Designing a small helical binder for a DnaA-like domain

How does a small protein hold a surface where oily and charged groups sit side by side? At this site, both ends of the target chain lie near a lysine- and arginine-rich patch. A binder has to cover hydrophobic side chains while leaving the neighboring polar groups with partners or access to water.

The target is a chromosomal replication initiator DnaA C-terminal domain-containing protein from Pseudomonadota: MKEYIFKQYTENICTHLGIESSDLFVKSREAGVVEARQLLFYLCHDKRQMKFTEIKSYADKVGLVQDVSNIAHAVHSFKAKVDKDPDLLHIIQKLNKIEH

The starting design is an 82-residue minibinder: MTALERFFRRLRRAYLQPERFREKIRDILEFLRDNSFSKEERNIIEDSLDAVAKKHFKENGGSYEEFLKEFVPIFNEYLYNQ

A model of the two together, with the target as the first chain:
Amino acid sequence: MKEYIFKQYTENICTHLGIESSDLFVKSREAGVVEARQLLFYLCHDKRQMKFTEIKSYADKVGLVQDVSNIAHAVHSFKAKVDKDPDLLHIIQKLNKIEH
Amino acid sequence: MTALERFFRRLRRAYLQPERFREKIRDILEFLRDNSFSKEERNIIEDSLDAVAKKHFKENGGSYEEFLKEFVPIFNEYLYNQ
Repeated sequence: MKEYIFKQYTENICTHLGIESSDLFVKSREAGVVEARQLLFYLCHDKRQMKFTEIKSYADKVGLVQDVSNIAHAVHSFKAKVDKDPDLLHIIQKLNKIEH
Repeated sequence: MTALERFFRRLRRAYLQPERFREKIRDILEFLRDNSFSKEERNIIEDSLDAVAKKHFKENGGSYEEFLKEFVPIFNEYLYNQ
């Protein structure tokens, strides 16, 4: 079930940004792609209570290799942005819906 | 009996009635909507429901993936996006 949610969040983020999921999973130095990966990990951890090790396992399966410390840093960095920017809350609420 | 204990009783009954499994899971989702659970309890419910669903489809056939497509959006709305 959690792995299915990880995939659904991936699709939601990609749809919102107008990109392919393969673009999200390639190591890109583009700031928008880096932030999108942080958002993915944030949704998984903060909204769906996935452990960092679980998120790593799901990310590994799609070729997004990150160690646990990098995932934890990404989640905490993105949460700090959300705490300072109410516009991000609206985007997060939209992306947290799982459609049929 | 706590709401979590009532959930486990309902989940056990769903597992024991494989021909009515989807019907029983729908009933469980309605029960979950009508009750309140802590963050820890919601995680226990999700993991337990997923484990039983995997076992059900392994033992009785049918599609675990089609089950997830139907039930995850409802589960997510009832427990996480209220």

Every structure and binding outcome here is computed, and none is measured. The binder meets the target mainly through its third and fourth helices. Each variant is built from and compared with the best design so far, called the parent.

1. If we make N76S, do we lose affinity? On the binder's fourth helix, N76 hydrogen bonds to target R48 and the backbone of N96, and rests against I98. No, the prediction is that we gain it, and this variant becomes the parent. Serine gives up the N96 bond but keeps the other contacts, so a smaller polar group may simply fit better here.

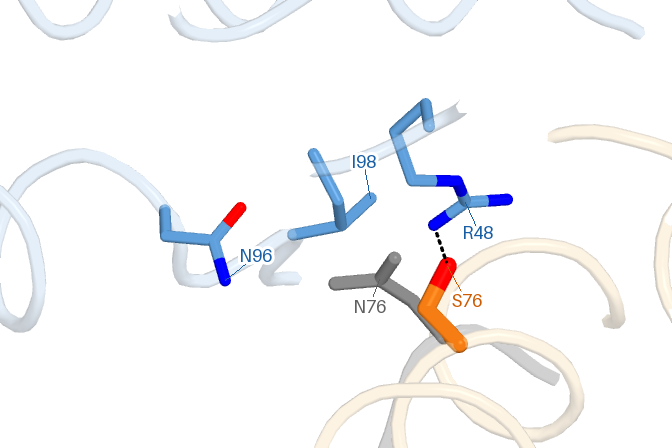
N76S beside target R48, N96 and I98, with the old side chain in gray, the new one in orange and target residues in blue. The close-ups each come from a single predicted structure, whose polar contacts are dashed; the text counts only contacts that most of the models share.

2. Judge the D47A/E70R/P73H variant: does binding drop? D47, on the third helix, forms a salt bridge with target K2. On the fourth, E70 grazes target H100 and P73 lies against the target's tail, I98 to H100. Yes, predicted binding drops sharply, and no reliable bound arrangement emerges. Removing an acid and adding a base may suit this positive site poorly, but the three changes can't be separated.

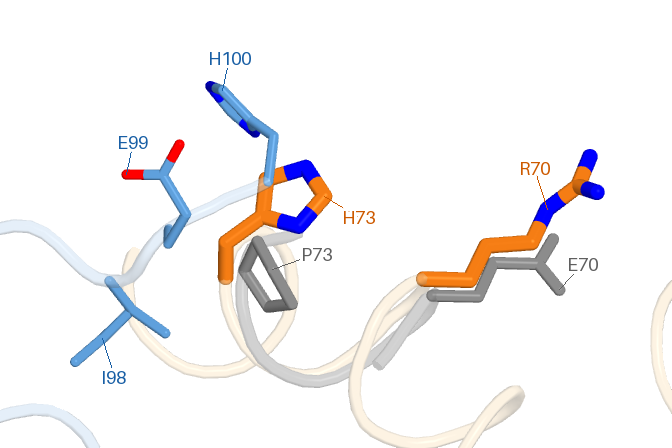
P73H and E70R near target I98, E99 and H100.

3. What's L16E likely to do to binding? L16 sits on the binder's first helix and has no lasting contact with the target. Likely nothing, by the prediction, so the parent stays. Glutamate makes no lasting contact either, which probably explains why trading an oily group for a charge goes unnoticed.

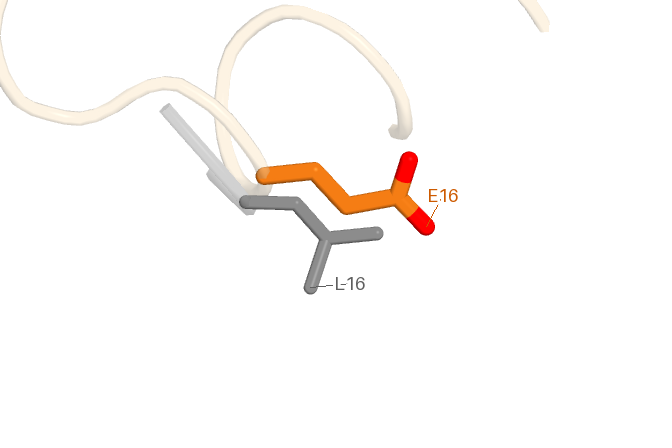
L16E, with no target residue near enough to draw.

4. Is E46S/L49Q/L68G worth making? On the third helix, E46 touches target M1 and K2 and pairs with R48, while L49 brushes M1. On the fourth, L68 covers target M1 and Y4. Probably not: binding is predicted to fall steeply, with no dependable placement on the target. The changes strip away a salt bridge and hydrophobic surface together, and glycine may also loosen the helix.

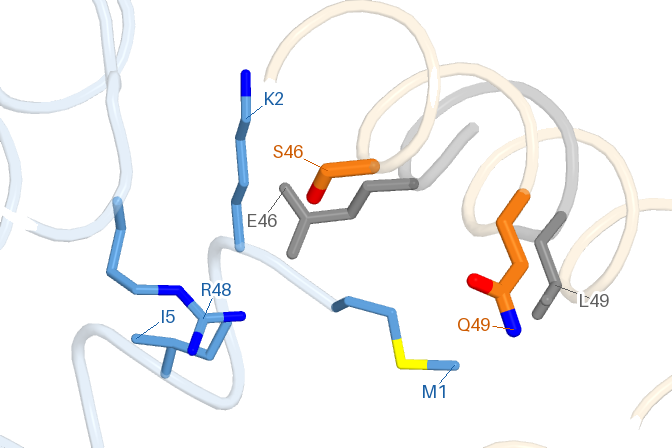
E46S and L49Q with target M1, K2, I5 and R48.

5. Does Y80N cost us affinity? Y80, late in the fourth helix, lies against target R48 and hydrogen bonds to Q49. Yes, predicted affinity falls. Asparagine only skims target K47, R48 and Q49, and two other contacts go: binder K39 with Q49, and binder E46 with K2. An aromatic ring offers arginine a broad face that a short amide probably cannot replace.

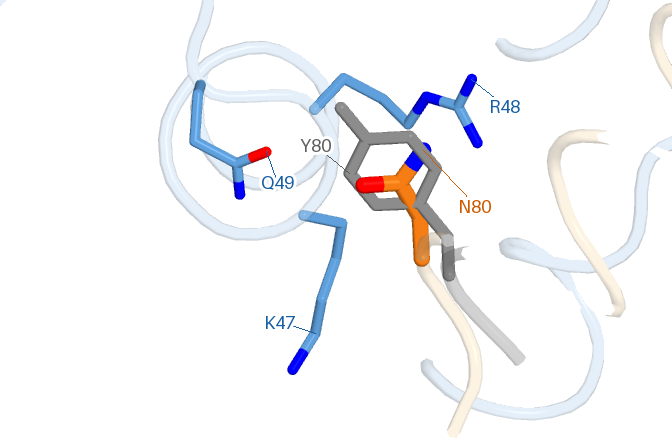
Y80N next to target K47, R48 and Q49.

6. Does binding drop with R42T/D50W/S76A? R42, on the third helix, has no persistent target contact. D50, further along, touches target M1 and hydrogen bonds to its backbone, while S76 bonds to target R48 and touches I98. Yes, it drops heavily in the prediction, and the complex cannot be placed with confidence. Two hydrogen-bonding groups vanish and a bulky ring arrives, any of which could contribute.

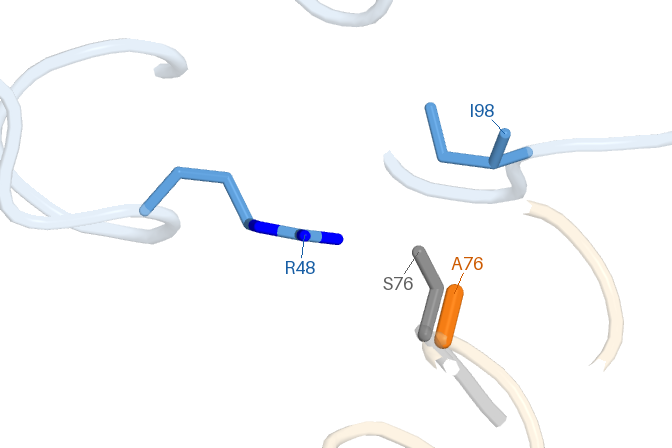
S76A with target R48 and I98, the variant overlaid on the earlier design's pose.

7. What might K39E/E46M/V72I do to binding? K39, on the third helix, touches target Q49, and E46 bridges to R48 beside M1 and K2. V72, on the fourth, nestles among target M1, Y4 and I5. The prediction is that it diminishes binding. E39 and I72 keep their partners, but M46 touches target K2 and I5 and has no salt bridge. Binder Y80 trades its Q49 bond for contact with target K47, and binder D47 nears the like-charged target E54. The interface seems to shift, though no single change can be blamed.

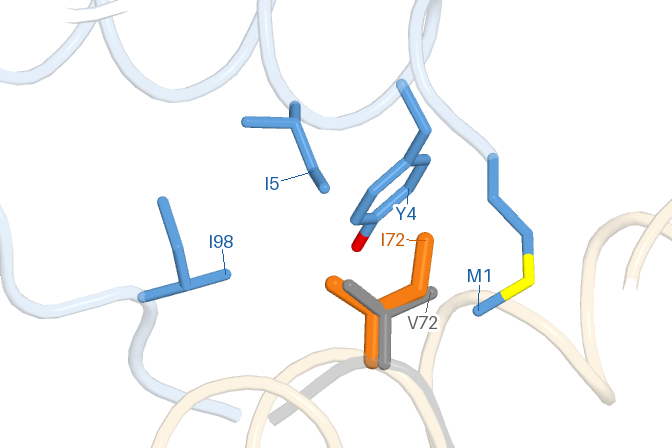
V72I among target M1, Y4, I5 and I98.

8. Thinking about R13E/N35Q/N81Q for the binder: worth it? R13, on the first helix, and N35, in a loop, have no regular target contacts. N81, near the binder's end, hydrogen bonds to target N96. Probably, yes. A gain in binding is predicted, and all three changes enter the parent. Q81 bonds to the backbone of N96 and touches target K97, while E13 and Q35 still make no regular contact. The new contacts are a tempting explanation, but this variant doesn't isolate them.

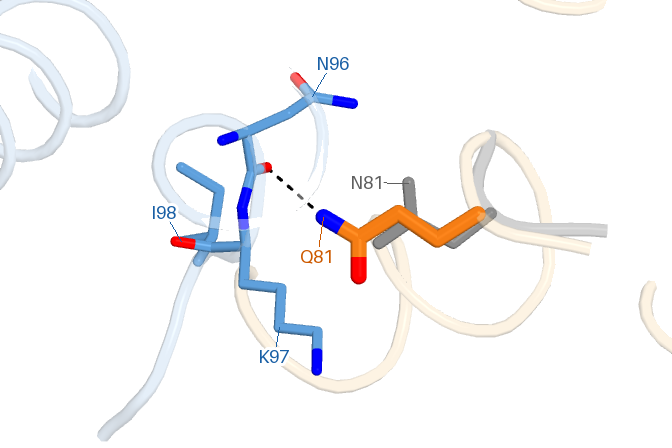
N81Q alongside target N96, K97 and I98.

9. If we make V72L, do we lose affinity? V72 sits in the hydrophobic cluster of target M1, Y4 and I5. Yes, predicted affinity falls a long way. Leucine keeps M1 and I5 but touches I98 in place of Y4, and binder K69 also leaves Y4. Both side chains are oily, so shape is the likely issue: leucine's extra reach may push the helix out of position.

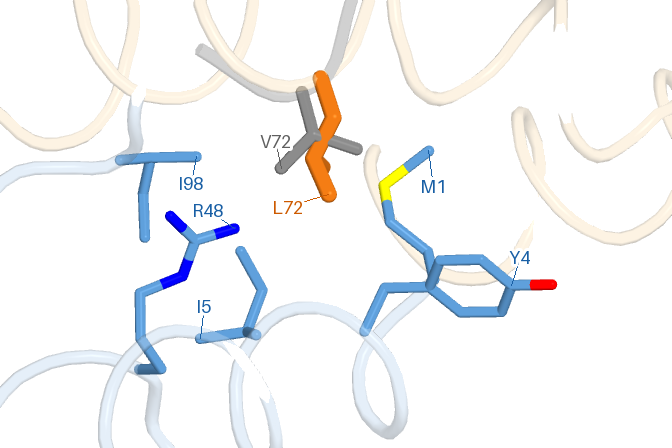
L72 replacing V72, with target M1, Y4, I5, R48 and I98.

10. Judge L16E on the current parent: does binding drop? L16 is still on the first helix, without a steady target partner. No, predicted binding holds steady, and the change is not kept. Glutamate again finds no partner, suggesting that this position has little say in recognition.

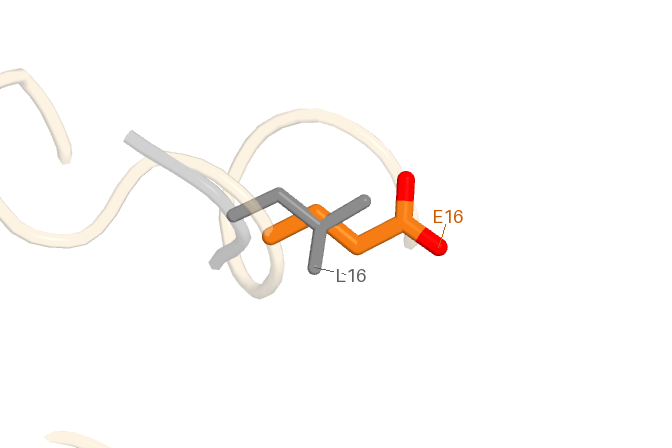
L16E, with no target residue within drawing range.

11. What's E46Q likely to do to binding? E46 lies against target M1 and K2 and forms the salt bridge with R48. Likely nothing: the prediction is about level, and the parent stays. Glutamine keeps both contacts and hydrogen bonds to R48, although binder Q81 loses its bond to target N96. A polar group of the right length appears to be enough, even without the charge.

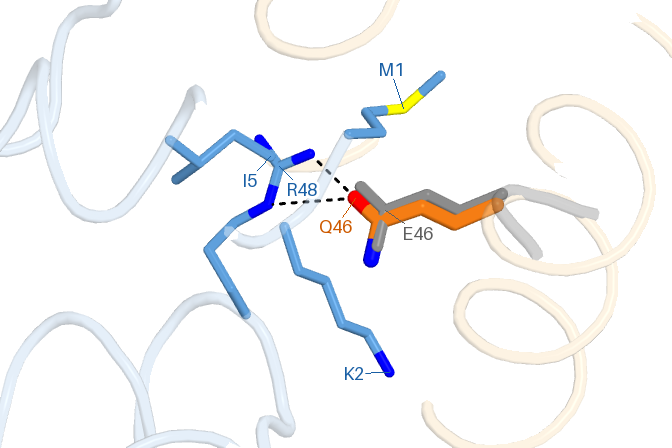
E46Q with target M1, K2, I5 and R48.

12. Is K69L/P73E/F75A worth a try? All three lie on the fourth helix, where K69 touches target Y4, P73 meets the target's tail and F75 covers M1. Probably not, since a large loss of binding is predicted and no trustworthy complex forms. Alanine removes a ring from beside M1, and glutamate puts an acid near target E99. Either could hurt, but their effects are entangled with K69L.

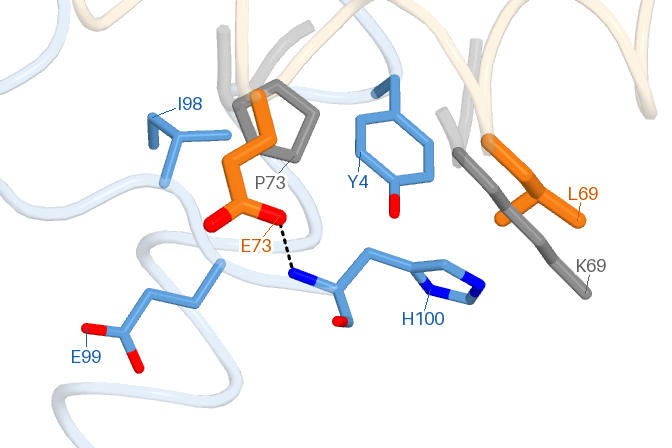
P73E and K69L near target Y4, I98, E99 and H100.

13. Do we give up affinity with K39R/E46V/Q81L? K39 touches target Q49, E46 meets M1, K2 and R48, and Q81 bonds to the N96 backbone and touches K97. Yes, predicted affinity falls sharply. R39 still reaches Q49, but V46 keeps only K2 and L81 hardly reaches N96. Binder V72 loses target M1, and binder D47 approaches target E54. Replacing two polar groups with hydrocarbons plausibly contributes, though neither is tested alone.

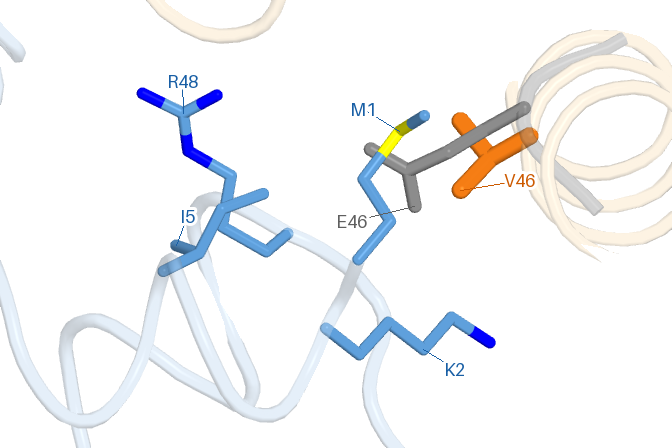
E46V beside target M1, K2, I5 and R48.

14. Does binding drop with Q81N? This restores the starting residue where glutamine bonds to the backbone of target N96 and touches K97. No, predicted binding climbs, and this variant becomes the parent. N81 has no lasting contact, but the binder's neighboring Q82 now hydrogen bonds to target Y9, R48 and N96. The shorter side chain may let the chain end settle differently. This also suggests that variant 8 owed its gain to R13E, N35Q or both, which their contacts don't explain.

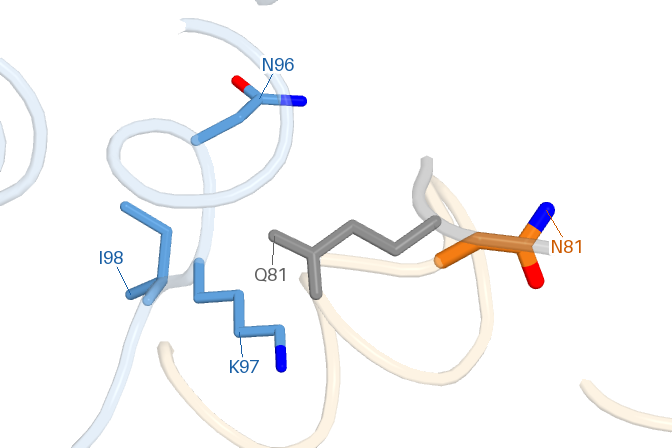
Q81N near target N96, K97 and I98.

15. What should we expect from K39A? K39 rests against target Q49 from the third helix. Likely nothing, as predicted binding is about the same, and the parent stays. Alanine still touches Q49, while binder D47 moves near target E54 at no evident net cost. Lysine's length and charge seem dispensable here.

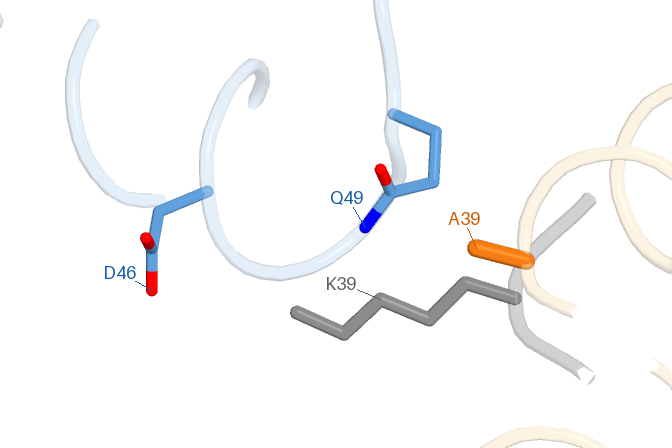
K39A with target D46 and Q49.

16. How about D50E: worth it? D50 touches target M1 and hydrogen bonds to its backbone. Probably not, because binding is predicted to fall substantially. Glutamate keeps both interactions, yet binder Y64 loses its own bond to the M1 backbone and binder Y80 loses its bond to target Q49. One extra methylene may preserve the local contact only by displacing the rest of the interface.

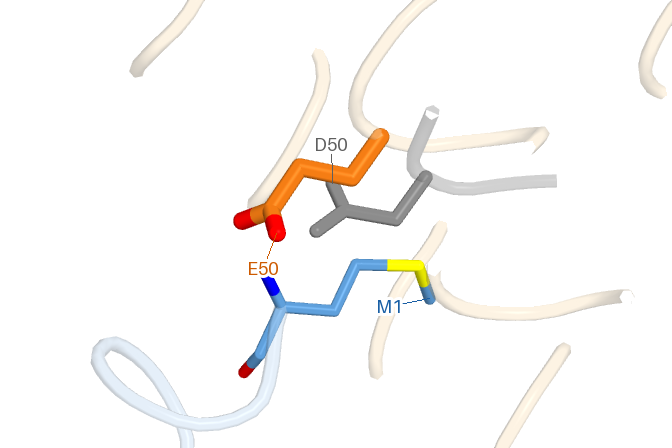
D50E next to target M1.

17. If we make K69Y/P73F/F75Y, do we lose affinity? K69 touches target Y4 and bonds through its backbone to H100, P73 lies against E99 and H100, and F75 covers M1. Yes, the predicted loss is large, and the binding geometry is left uncertain. Two new rings and an added hydroxyl may crowd this face of the helix, but the culprit is unresolved.

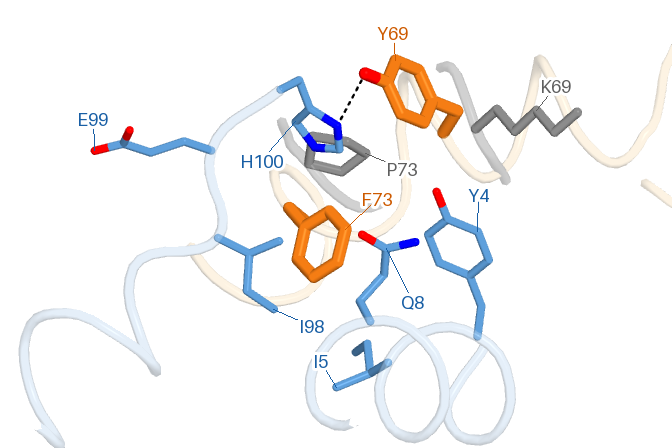
P73F and K69Y with target Y4, I5, Q8, I98, E99 and H100.

18. Judge the L68K variant: does binding drop? L68, on the fourth helix, sits against target M1 and Y4. Yes, predicted binding drops steeply, and no convincing bound arrangement remains. Lysine would bring a charge into a hydrophobic contact, and the cost of taking it out of water is a likely reason.

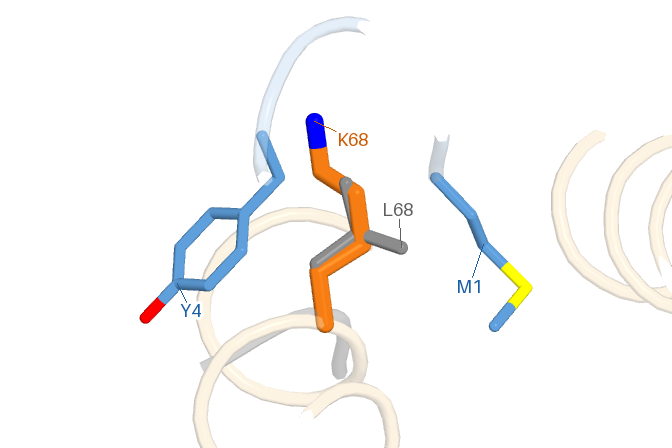
L68K beside target M1 and Y4.

19. What's K69R likely to do to binding? K69 leans on target Y4, and its backbone hydrogen bonds to H100. Likely nothing, according to the prediction, so the parent stays. Arginine keeps the backbone bond but loses Y4, suggesting that this particular contact with the ring adds little.

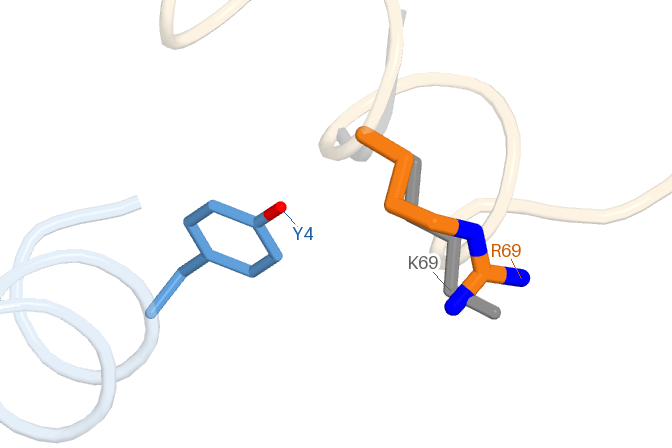
K69R next to target Y4.

The best design is variant 14, which carries R13E/N35Q/N76S. It is predicted to bind far better than the start, with a confidently modelled interface.

Its sequence is: MTALERFFRRLREAYLQPERFREKIRDILEFLRDQSFSKEERNIIEDSLDAVAKKHFKENGGSYEEFLKEFVPIFSEYLYNQ

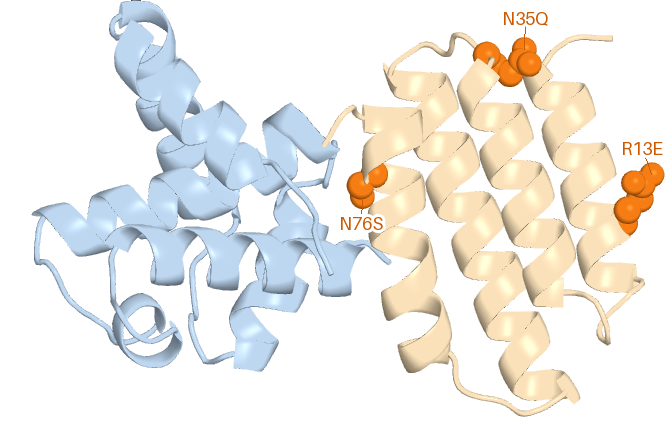
The whole final complex, with the target in pale blue, the binder in pale orange and side chains that differ from the start as orange spheres.

So what does this target want? The predictions favor a closely fitted hydrophobic patch over its M1, Y4 and I5, with leucine at binder position 68 and valine at 72. The binder's F75 completes the patch and P73 meets the target's tail, though both were changed only in combinations. At the backbone of target M1, the predictions favor short D50 working alongside binder Y64.

Around target R48, they favor polar partners from the binder: glutamate or glutamine at 46, a small serine at 76, the ring of Y80, and asparagine at 81 with Q82 free to hydrogen bond. Binder N43 and D47 engage target K2, but their individual value is untested. Position 16 tolerates glutamate, 39 alanine and 69 arginine, all without predicted gain.

The predictions argue against a charge at 68, loss of the ring at 80, and leucine at 72 or glutamate at 50. At those last two positions, a single extra carbon is enough for a large predicted loss of binding.